# Substitutions in a nanobody against a Rheinheimera nuclear transport factor 2 family protein

The target was a nuclear transport factor 2 family protein from Rheinheimera.

Target sequence: MISLNPTIASYWHAFNRHDTEALLSCFDPEAVLLYQNQIWVGCADIQRWQHQHQQQLQLVGAAEQAGQTLVQAKAGQQVWCYMFALQDGKISRLIVEPGVAA

Starting nanobody, numbered sequentially rather than by an antibody scheme: QVQLVESGGGLVQAGGSLRLSCAASGFTFRIAAMAWYRQAPGKEREWVAAIPAGGDNARYADSVKGRFTISRDNAKNTVYLQMNSLKPEDTAVYYCNVLELTPGYEMRDYWGQGTQVTVSA

Predicted structure:
Amino acid sequence: MISLNPTIASYWHAFNRHDTEALLSCFDPEAVLLYQNQIWVGCADIQRWQHQHQQQLQLVGAAEQAGQTLVQAKAGQQVWCYMFALQDGKISRLIVEPGVAA
Amino acid sequence: QVQLVESGGGLVQAGGSLRLSCAASGFTFRIAAMAWYRQAPGKEREWVAAIPAGGDNARYADSVKGRFTISRDNAKNTVYLQMNSLKPEDTAVYYCNVLELTPGYEMRDYWGQGTQVTVSA
């Protein structure tokens, strides 16, 4: 069982349920999402990003590093690395990159 | 060590133009996303524009769309903000920002010292 910060756990629950309102509530109003060199800033951008990137992701692992949370997740055979930074209980920065699968 | 040094601010009349520069060092600039933020007196800092490492698909806050252009020169490790049709409400300290992902998957978020832009009516 993967133990996650409550905000990040809520992010994954909302993401996999396609619950846009719950997903956006996890983010700071000016949160920055970097997705494979695409930049999305703020709730309106992140909502558009979610609409274009709807997948079911299976959490594979998580680790805390330098006050940040790294989550590995799979969509089929693809592994993704999510790096979360929180500020005041909200996601302030999120970087998503393809993972190097073990 | 990461350094971001903004320049090009100043006093300009409404309708005028300024070009801000942010010279970067201490990280691999060409693979980093860069952004501009601003903070007016008595207000919270707000995002203005962002540009990915590849330079395509820059993003802008609604209040500056069509007037401001973010660009980058990877050979000079510099990001720019061209500000046209300036308005008094653009008066603020402008900050350069970088969000870096290290090879070890550590996220680093750095800010410059800021440059003052004052737009008189």

Nothing was measured in a laboratory: every structure and effect came from a prediction model.

## Step 1: R59Y/L101K

With R59Y in CDR2 and L101K in CDR3, the nanobody was predicted to bind far worse. Its Arg59 had rested against target Ile39, and its Leu101 against target Met83 and Ile95. The variant could not be placed reliably, so its contacts were unknown. A lysine charge beside two nonpolar side chains may have been costly, but the two substitutions could not be judged separately.

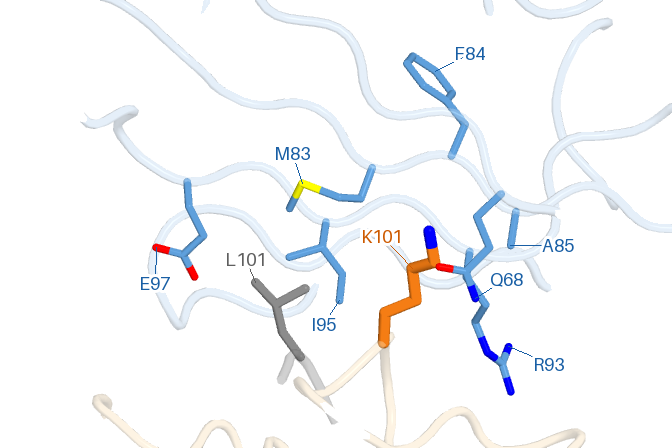
L101K overlaid on the starting pose near target Met83 and Ile95, with the old side chain in gray, the new one in orange and target residues in blue. In every panel, a dashed line is a polar contact in that particular model; only those that persist from model to model count as bonds in the text.

## Step 2: P52L/A53S

The CDR2 pair P52L/A53S made the modelled interaction much weaker. In the current lead, still the starting design, Pro52 lay against target Ile39 and Ala53 grazed target Asn37. No dependable complex emerged for the variant. Leucine may have been too bulky for the space that proline occupied.

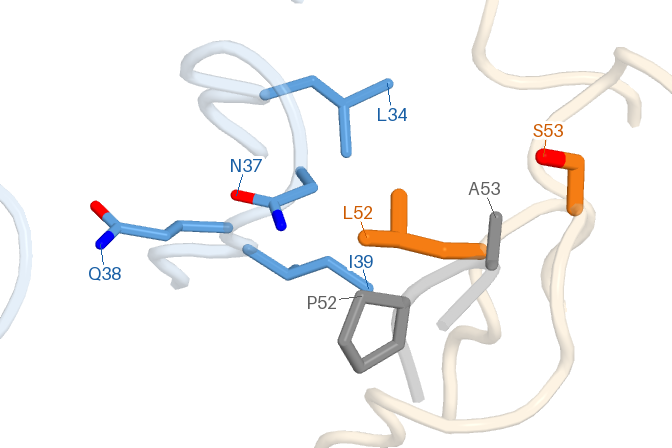
P52L/A53S beside target Leu34, Asn37, Gln38 and Ile39.

## Step 3: P52S/D56G/G104S

P52S/D56G/G104S was predicted to be harmful. Binder Ser52 only brushed target Asn37 and Ile39, giving up the proline's packing, while position 56 made no lasting contact before or after. In CDR3, Gly104 had formed a backbone hydrogen bond to target Gln65, which Ser104 lacked. Either loss could have contributed.

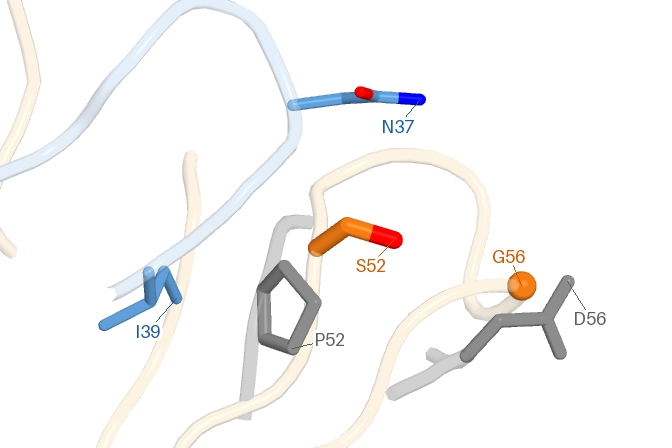
P52S and D56G with target Asn37 and Ile39.

## Step 4: P52F/D109E

By the model, P52F/D109E left the nanobody far less likely to bind. Its Pro52 had contacted target Ile39, and Asp109 in CDR3 had formed a salt bridge with target Arg93. Glutamate kept the charge on a longer side chain, while phenylalanine added a large ring. Crowding or a misaligned ion pair was plausible, but the variant's position was too uncertain to tell.

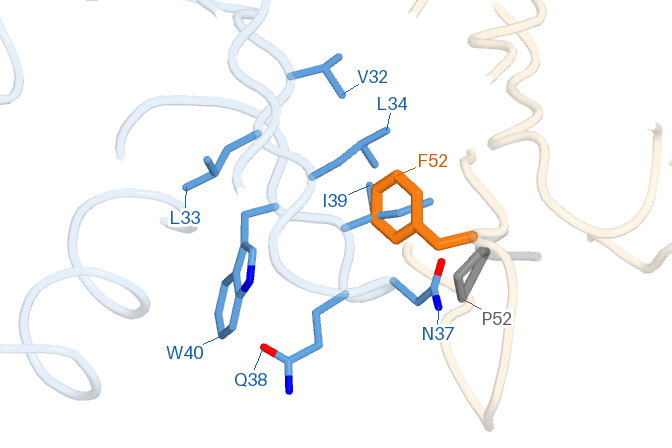
P52F overlaid on the starting pose near target Leu34, Asn37 and Ile39.

## Step 5: L99A/L101P/D109G

The modelled interaction became much weaker with L99A/L101P/D109G, all in CDR3. The two binder leucines had together covered target Leu34, Met83, Arg93 and Ile95, alongside the salt bridge from binder Asp109. The variant had no reliable placement. Removing nonpolar surface and a charge, while constraining the backbone with proline, probably stripped away much of the loop's hold.

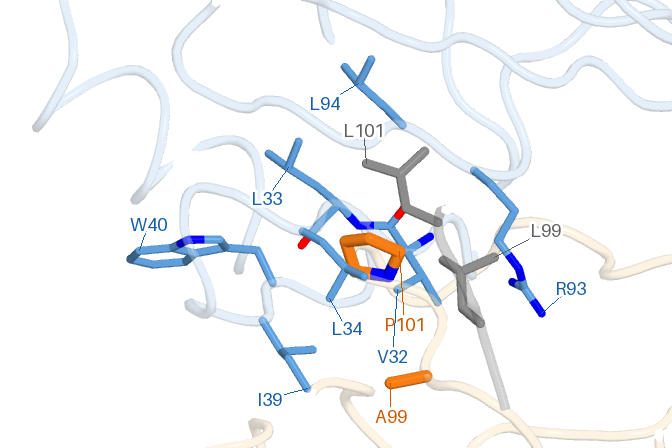
L99A and L101P overlaid on the starting pose near target Val32, Leu34 and Arg93.

## Step 6: R59F/N97D/G104S

R59F/N97D/G104S was predicted to be very harmful. In the current lead, Arg59 met target Ile39, Asn97 lightly touched target Arg93, and the Gly104 backbone bonded to target Gln65. An aspartate near that arginine might have added an attraction, but no trustworthy complex was obtained, and the cause remained unresolved.

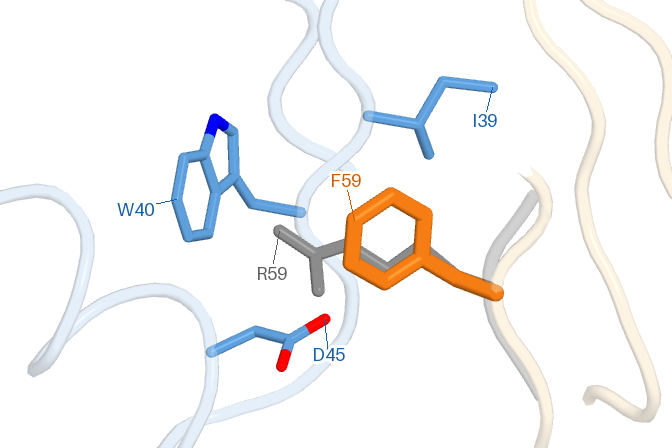
R59F overlaid on the starting pose beside target Ile39, Trp40 and Asp45.

## Step 7: L99F/G104T

The CDR3 variant L99F/G104T was predicted to bind worse. Binder Phe99 kept the leucine's contacts with target Leu34, Arg93 and Ile95 and also reached Val32. Binder Thr104, however, only skimmed target Gln65, without the glycine's backbone hydrogen bond. Wider nonpolar contact was therefore not enough to make the pair favorable.

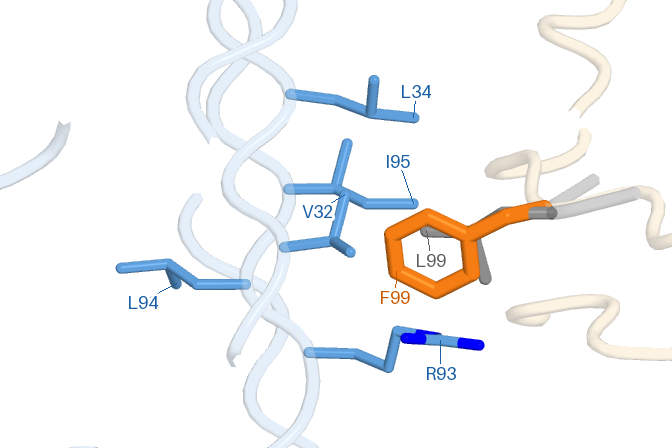
L99F among target Val32, Leu34, Arg93 and Ile95.

## Step 8: N57Q/M107I

N57Q/M107I strengthened the modelled interaction, and the variant became the current lead. In CDR2, Asn57 had made no persistent contact, whereas the longer Gln57 reached target Gln38. In CDR3, Ile107 kept the methionine's backbone hydrogen bond to target Gln68 and its packing against Gln68, Met83, Arg93 and Ile95, losing only Ala85. The glutamine's reach or the stiffer, branched isoleucine may have helped; neither was tested alone.

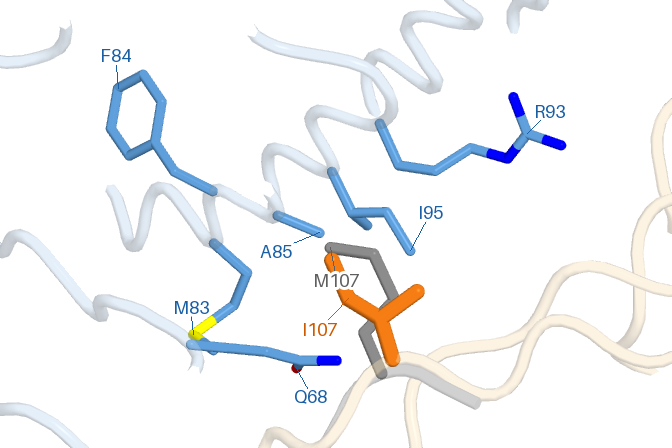
M107I beside target Gln68, Met83, Ala85, Arg93 and Ile95.

## Step 9: P52N/A58T/E106L

P52N/A58T/E106L was predicted to be helpful, and all three substitutions were carried forward. Binder Asn52 stayed against target Ile39, and its amide added a hydrogen bond to the backbone of target Asn37. Binder position 58 remained without a stable contact. In CDR3, Glu106 had touched target Ala66, while the uncharged Leu106 lay against target Gln65.

Elsewhere, binder Arg59 gained a hydrogen bond to the backbone of target Ile39 and was no longer near the like charge of target Arg48. Framework Trp47 gained packing against target Glu30, although framework Glu46 also approached that negative residue. The new hydrogen bonds may have outweighed this repulsion.

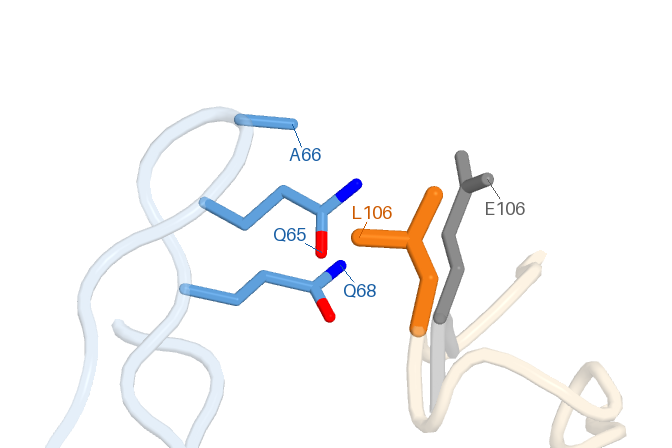
E106L with target Gln65, Ala66 and Gln68.

## Step 10: A33L/N52G

The A33L/N52G variant was predicted to bind better and became the current lead. In CDR1, Ala33 had contacted target Leu34, whereas Leu33 leaned on target Ile39. Binder Gly52 gave up the asparagine's hydrogen bond and scarcely reached that isoleucine, suggesting that the leucine took over the packing as glycine made room.

Binder Arg30 also gained a salt bridge with target Glu97, and binder Asn97 a hydrogen bond to target Arg93. In exchange, binder Trp47 and Leu99 lost packing against target Glu30 and Val32, respectively, and binder Gln57 lost a hydrogen bond to the target Ile39 backbone. Binder Arg59 again lay near target Arg48.

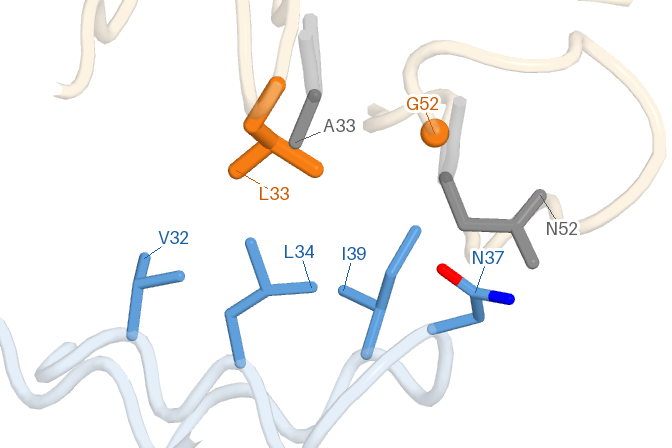
A33L/N52G near target Val32, Leu34, Asn37 and Ile39.

## Step 11: L101M/G104L

Two CDR3 substitutions, L101M/G104L, greatly weakened the modelled interaction. Local contacts did not explain this: binder Met101 still covered target Met83 and Ile95, and binder Leu104 made a backbone hydrogen bond to target Gln65, which the glycine by now only grazed. However, both polar links gained in step 10 disappeared, as did the contact of binder Leu106 with target Gln68. These losses may have outweighed added packing by binder Leu99 and Ile107.

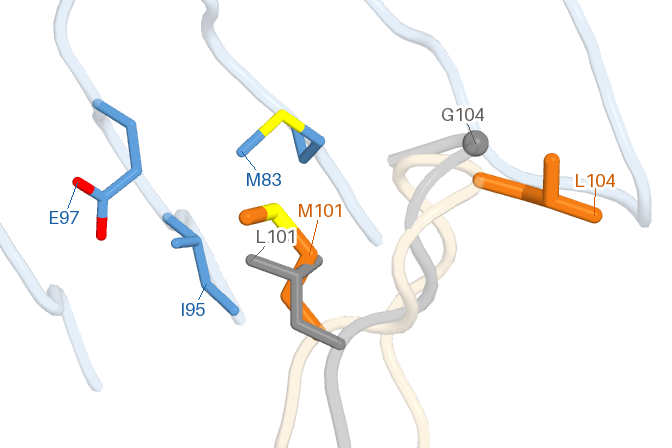
L101M/G104L with target Met83, Ile95 and Glu97.

## Step 12: L101Y/G104Y

Tyrosines at the same positions, L101Y/G104Y, made binding far less likely by the model. Binder Tyr101 retained contact with target Met83 and Ile95, added Leu34 and Glu97, and hydrogen-bonded to that glutamate. Binder Tyr104 found no steady partner. The salt bridge from binder Arg30 to target Glu97 was lost, possibly through competition with the tyrosine, and packing against target Gln68 passed from binder Leu106 to Ile107.

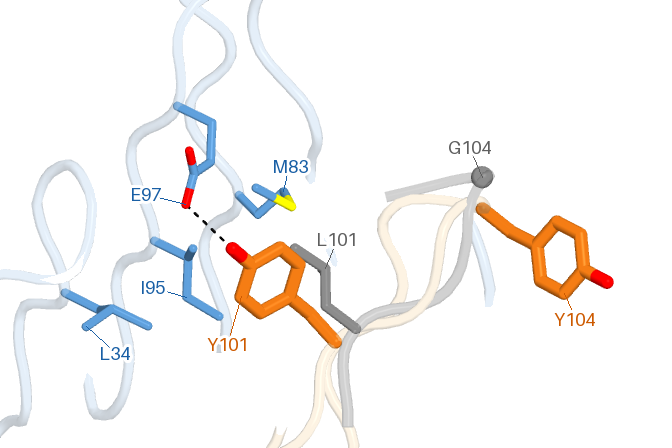
L101Y/G104Y with target Leu34, Met83, Ile95 and Glu97.

## Step 13: L33R/N97V/G104A

The nanobody carrying L33R/N97V/G104A was predicted to bind much worse. Its Leu33 had lain against target Ile39, its Asn97 had bonded to target Arg93, and its Gly104 had brushed target Gln65. The new contacts could not be determined. Arginine brought a charge to a nonpolar contact and valine removed a hydrogen-bonding amide, either of which could have hurt.

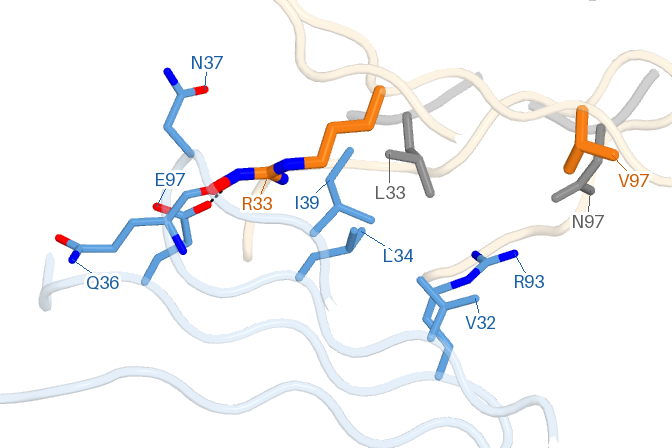
L33R and N97V near target Leu34, Ile39, Arg93 and Glu97.

## Step 14: Y105S/I107L

Y105S/I107L, in CDR3, was predicted to be strongly harmful. Binder Tyr105 had spread across target Leu70, Cys81 and Met83, while binder Ile107 contacted target Met83 and Ile95 and bonded through its backbone to Gln68. The model found no convincing arrangement for the variant. Serine was probably too small and polar to replace the ring, though altered branching at position 107 may also have mattered.

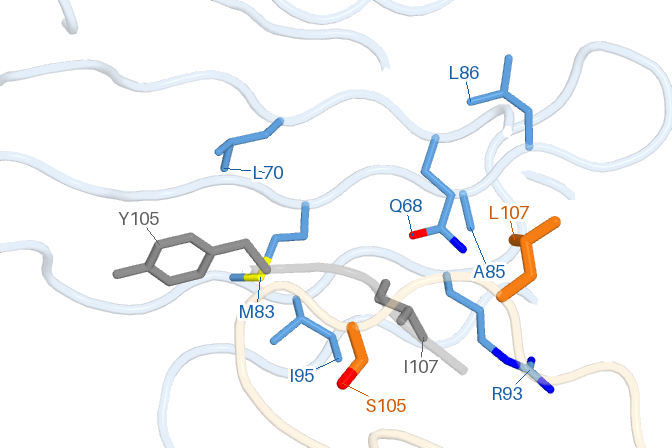
Y105S/I107L overlaid on the current lead's pose near target Gln68, Leu70, Met83 and Ile95.

## Step 15: L101Y/D109A

With L101Y/D109A, the modelled interaction was far weaker. The pair replaced the binder leucine lying against target Met83 and Ile95 and removed the carboxylate paired with target Arg93. Binder Tyr101 had still allowed a defined complex in step 12, whereas this variant gave none, suggesting an additional cost from losing the salt bridge.

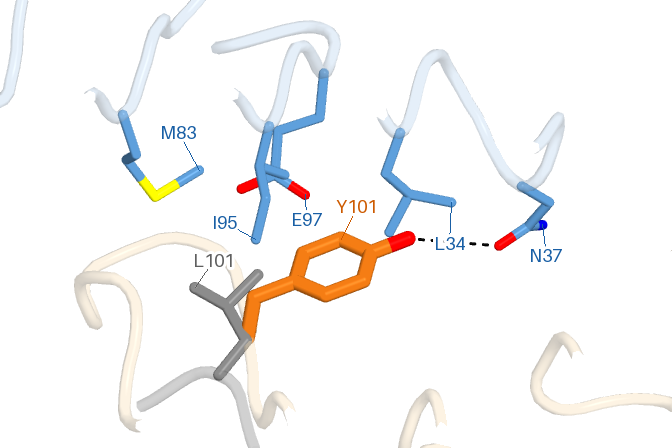
L101Y beside target Leu34, Met83, Ile95 and Glu97.

## Step 16: I31T/L33A

The CDR1 pair I31T/L33A was predicted to bind worse than the current lead. Binder position 31 made no sustained contact in either form, and the restored Ala33 touched target Leu34 instead of Ile39. Binder Gln57 and Leu99 regained contacts, but binder Arg30 and Asn97 lost their polar links, and Tyr105 left target Cys81. This supported a role for binder Leu33, although the change at position 31 could also have affected the loop.

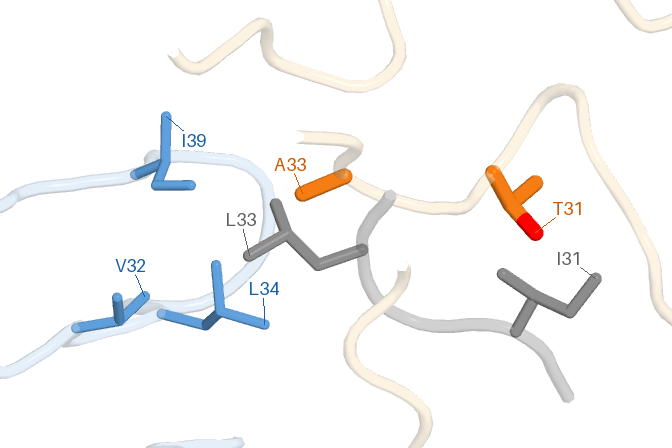
I31T/L33A with target Val32, Leu34 and Ile39.

## Step 17: R59W/L101F

R59W/L101F made the nanobody much less likely to bind, according to the model. Its Arg59 had packed against target Ile39, bonded to that residue's backbone and formed a salt bridge with target Asp45, despite the nearby target Arg48. Its Leu101 had covered target Met83 and Ile95. The variant's placement was unreliable, but tryptophan could not supply the salt bridge, and phenylalanine may have fitted less well than leucine.

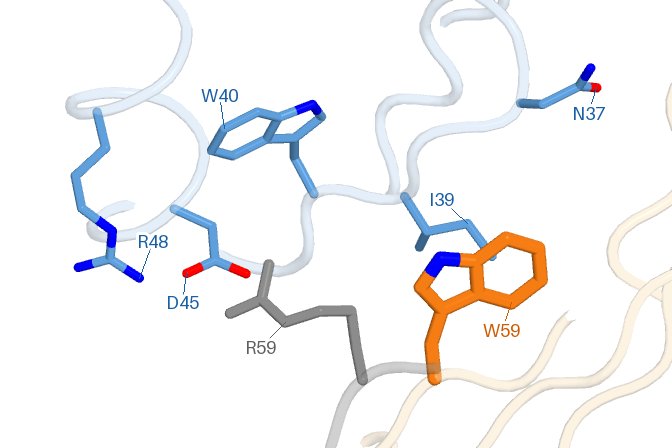
R59W near target Ile39, Asp45 and Arg48.

## Final design: A33L/P52G/N57Q/A58T/E106L/M107I

The best design came from step 10 and included the substitutions retained from steps 8 and 9. It was predicted to bind far better than the starting nanobody, with a confidently modelled interface.

Final sequence: QVQLVESGGGLVQAGGSLRLSCAASGFTFRIALMAWYRQAPGKEREWVAAIGAGGDQTRYADSVKGRFTISRDNAKNTVYLQMNSLKPEDTAVYYCNVLELTPGYLIRDYWGQGTQVTVSA

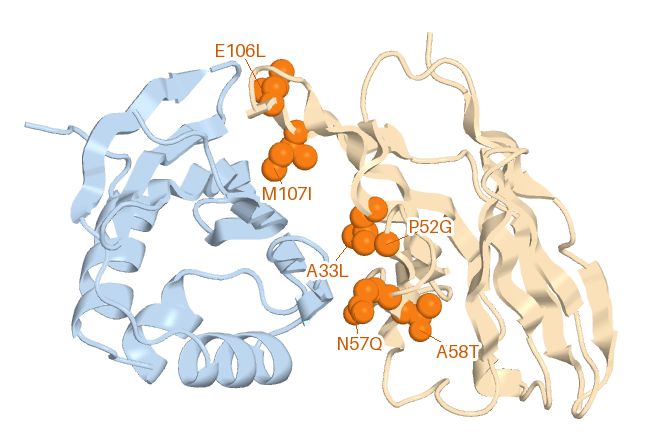
The final complex, with the target in pale blue, the binder in pale orange and side chains that differ from the start as orange spheres.

## What the predictions favored

The predictions favored a largely nonpolar CDR3 surface over the target's strands. Binder Leu101 and Ile107 covered target Met83 and Ile95, and the ring of binder Tyr105 extended to target Leu70 and Cys81. Binder Leu106 lay along target Gln65, Ala66 and Gln68, the last also held by the binder Ile107 backbone. A second patch centered on target Ile39, met by binder Leu33, Ala50 and Arg59, with framework Trp47 against target Val41 and bonded to Glu30.

The favored design also gave the target's charges complementary partners. Target Arg93 received a salt bridge from binder Asp109, hydrogen bonds from binder Tyr37 and Asn97, and packing from binder Leu99. Binder Arg30 and Arg59 paired with target Glu97 and Asp45, respectively.

On the binder, the predictions disfavored variants with aromatic residues at position 59, large nonpolar residues at 52, arginine at 33, serine at 105, or any tested replacement of Asn97, Leu99, Leu101, Gly104 or Asp109. Gly104 made little contact in the final design, so it may have served the loop's shape. Because every step combined substitutions, these preferences remained inferences about individual positions.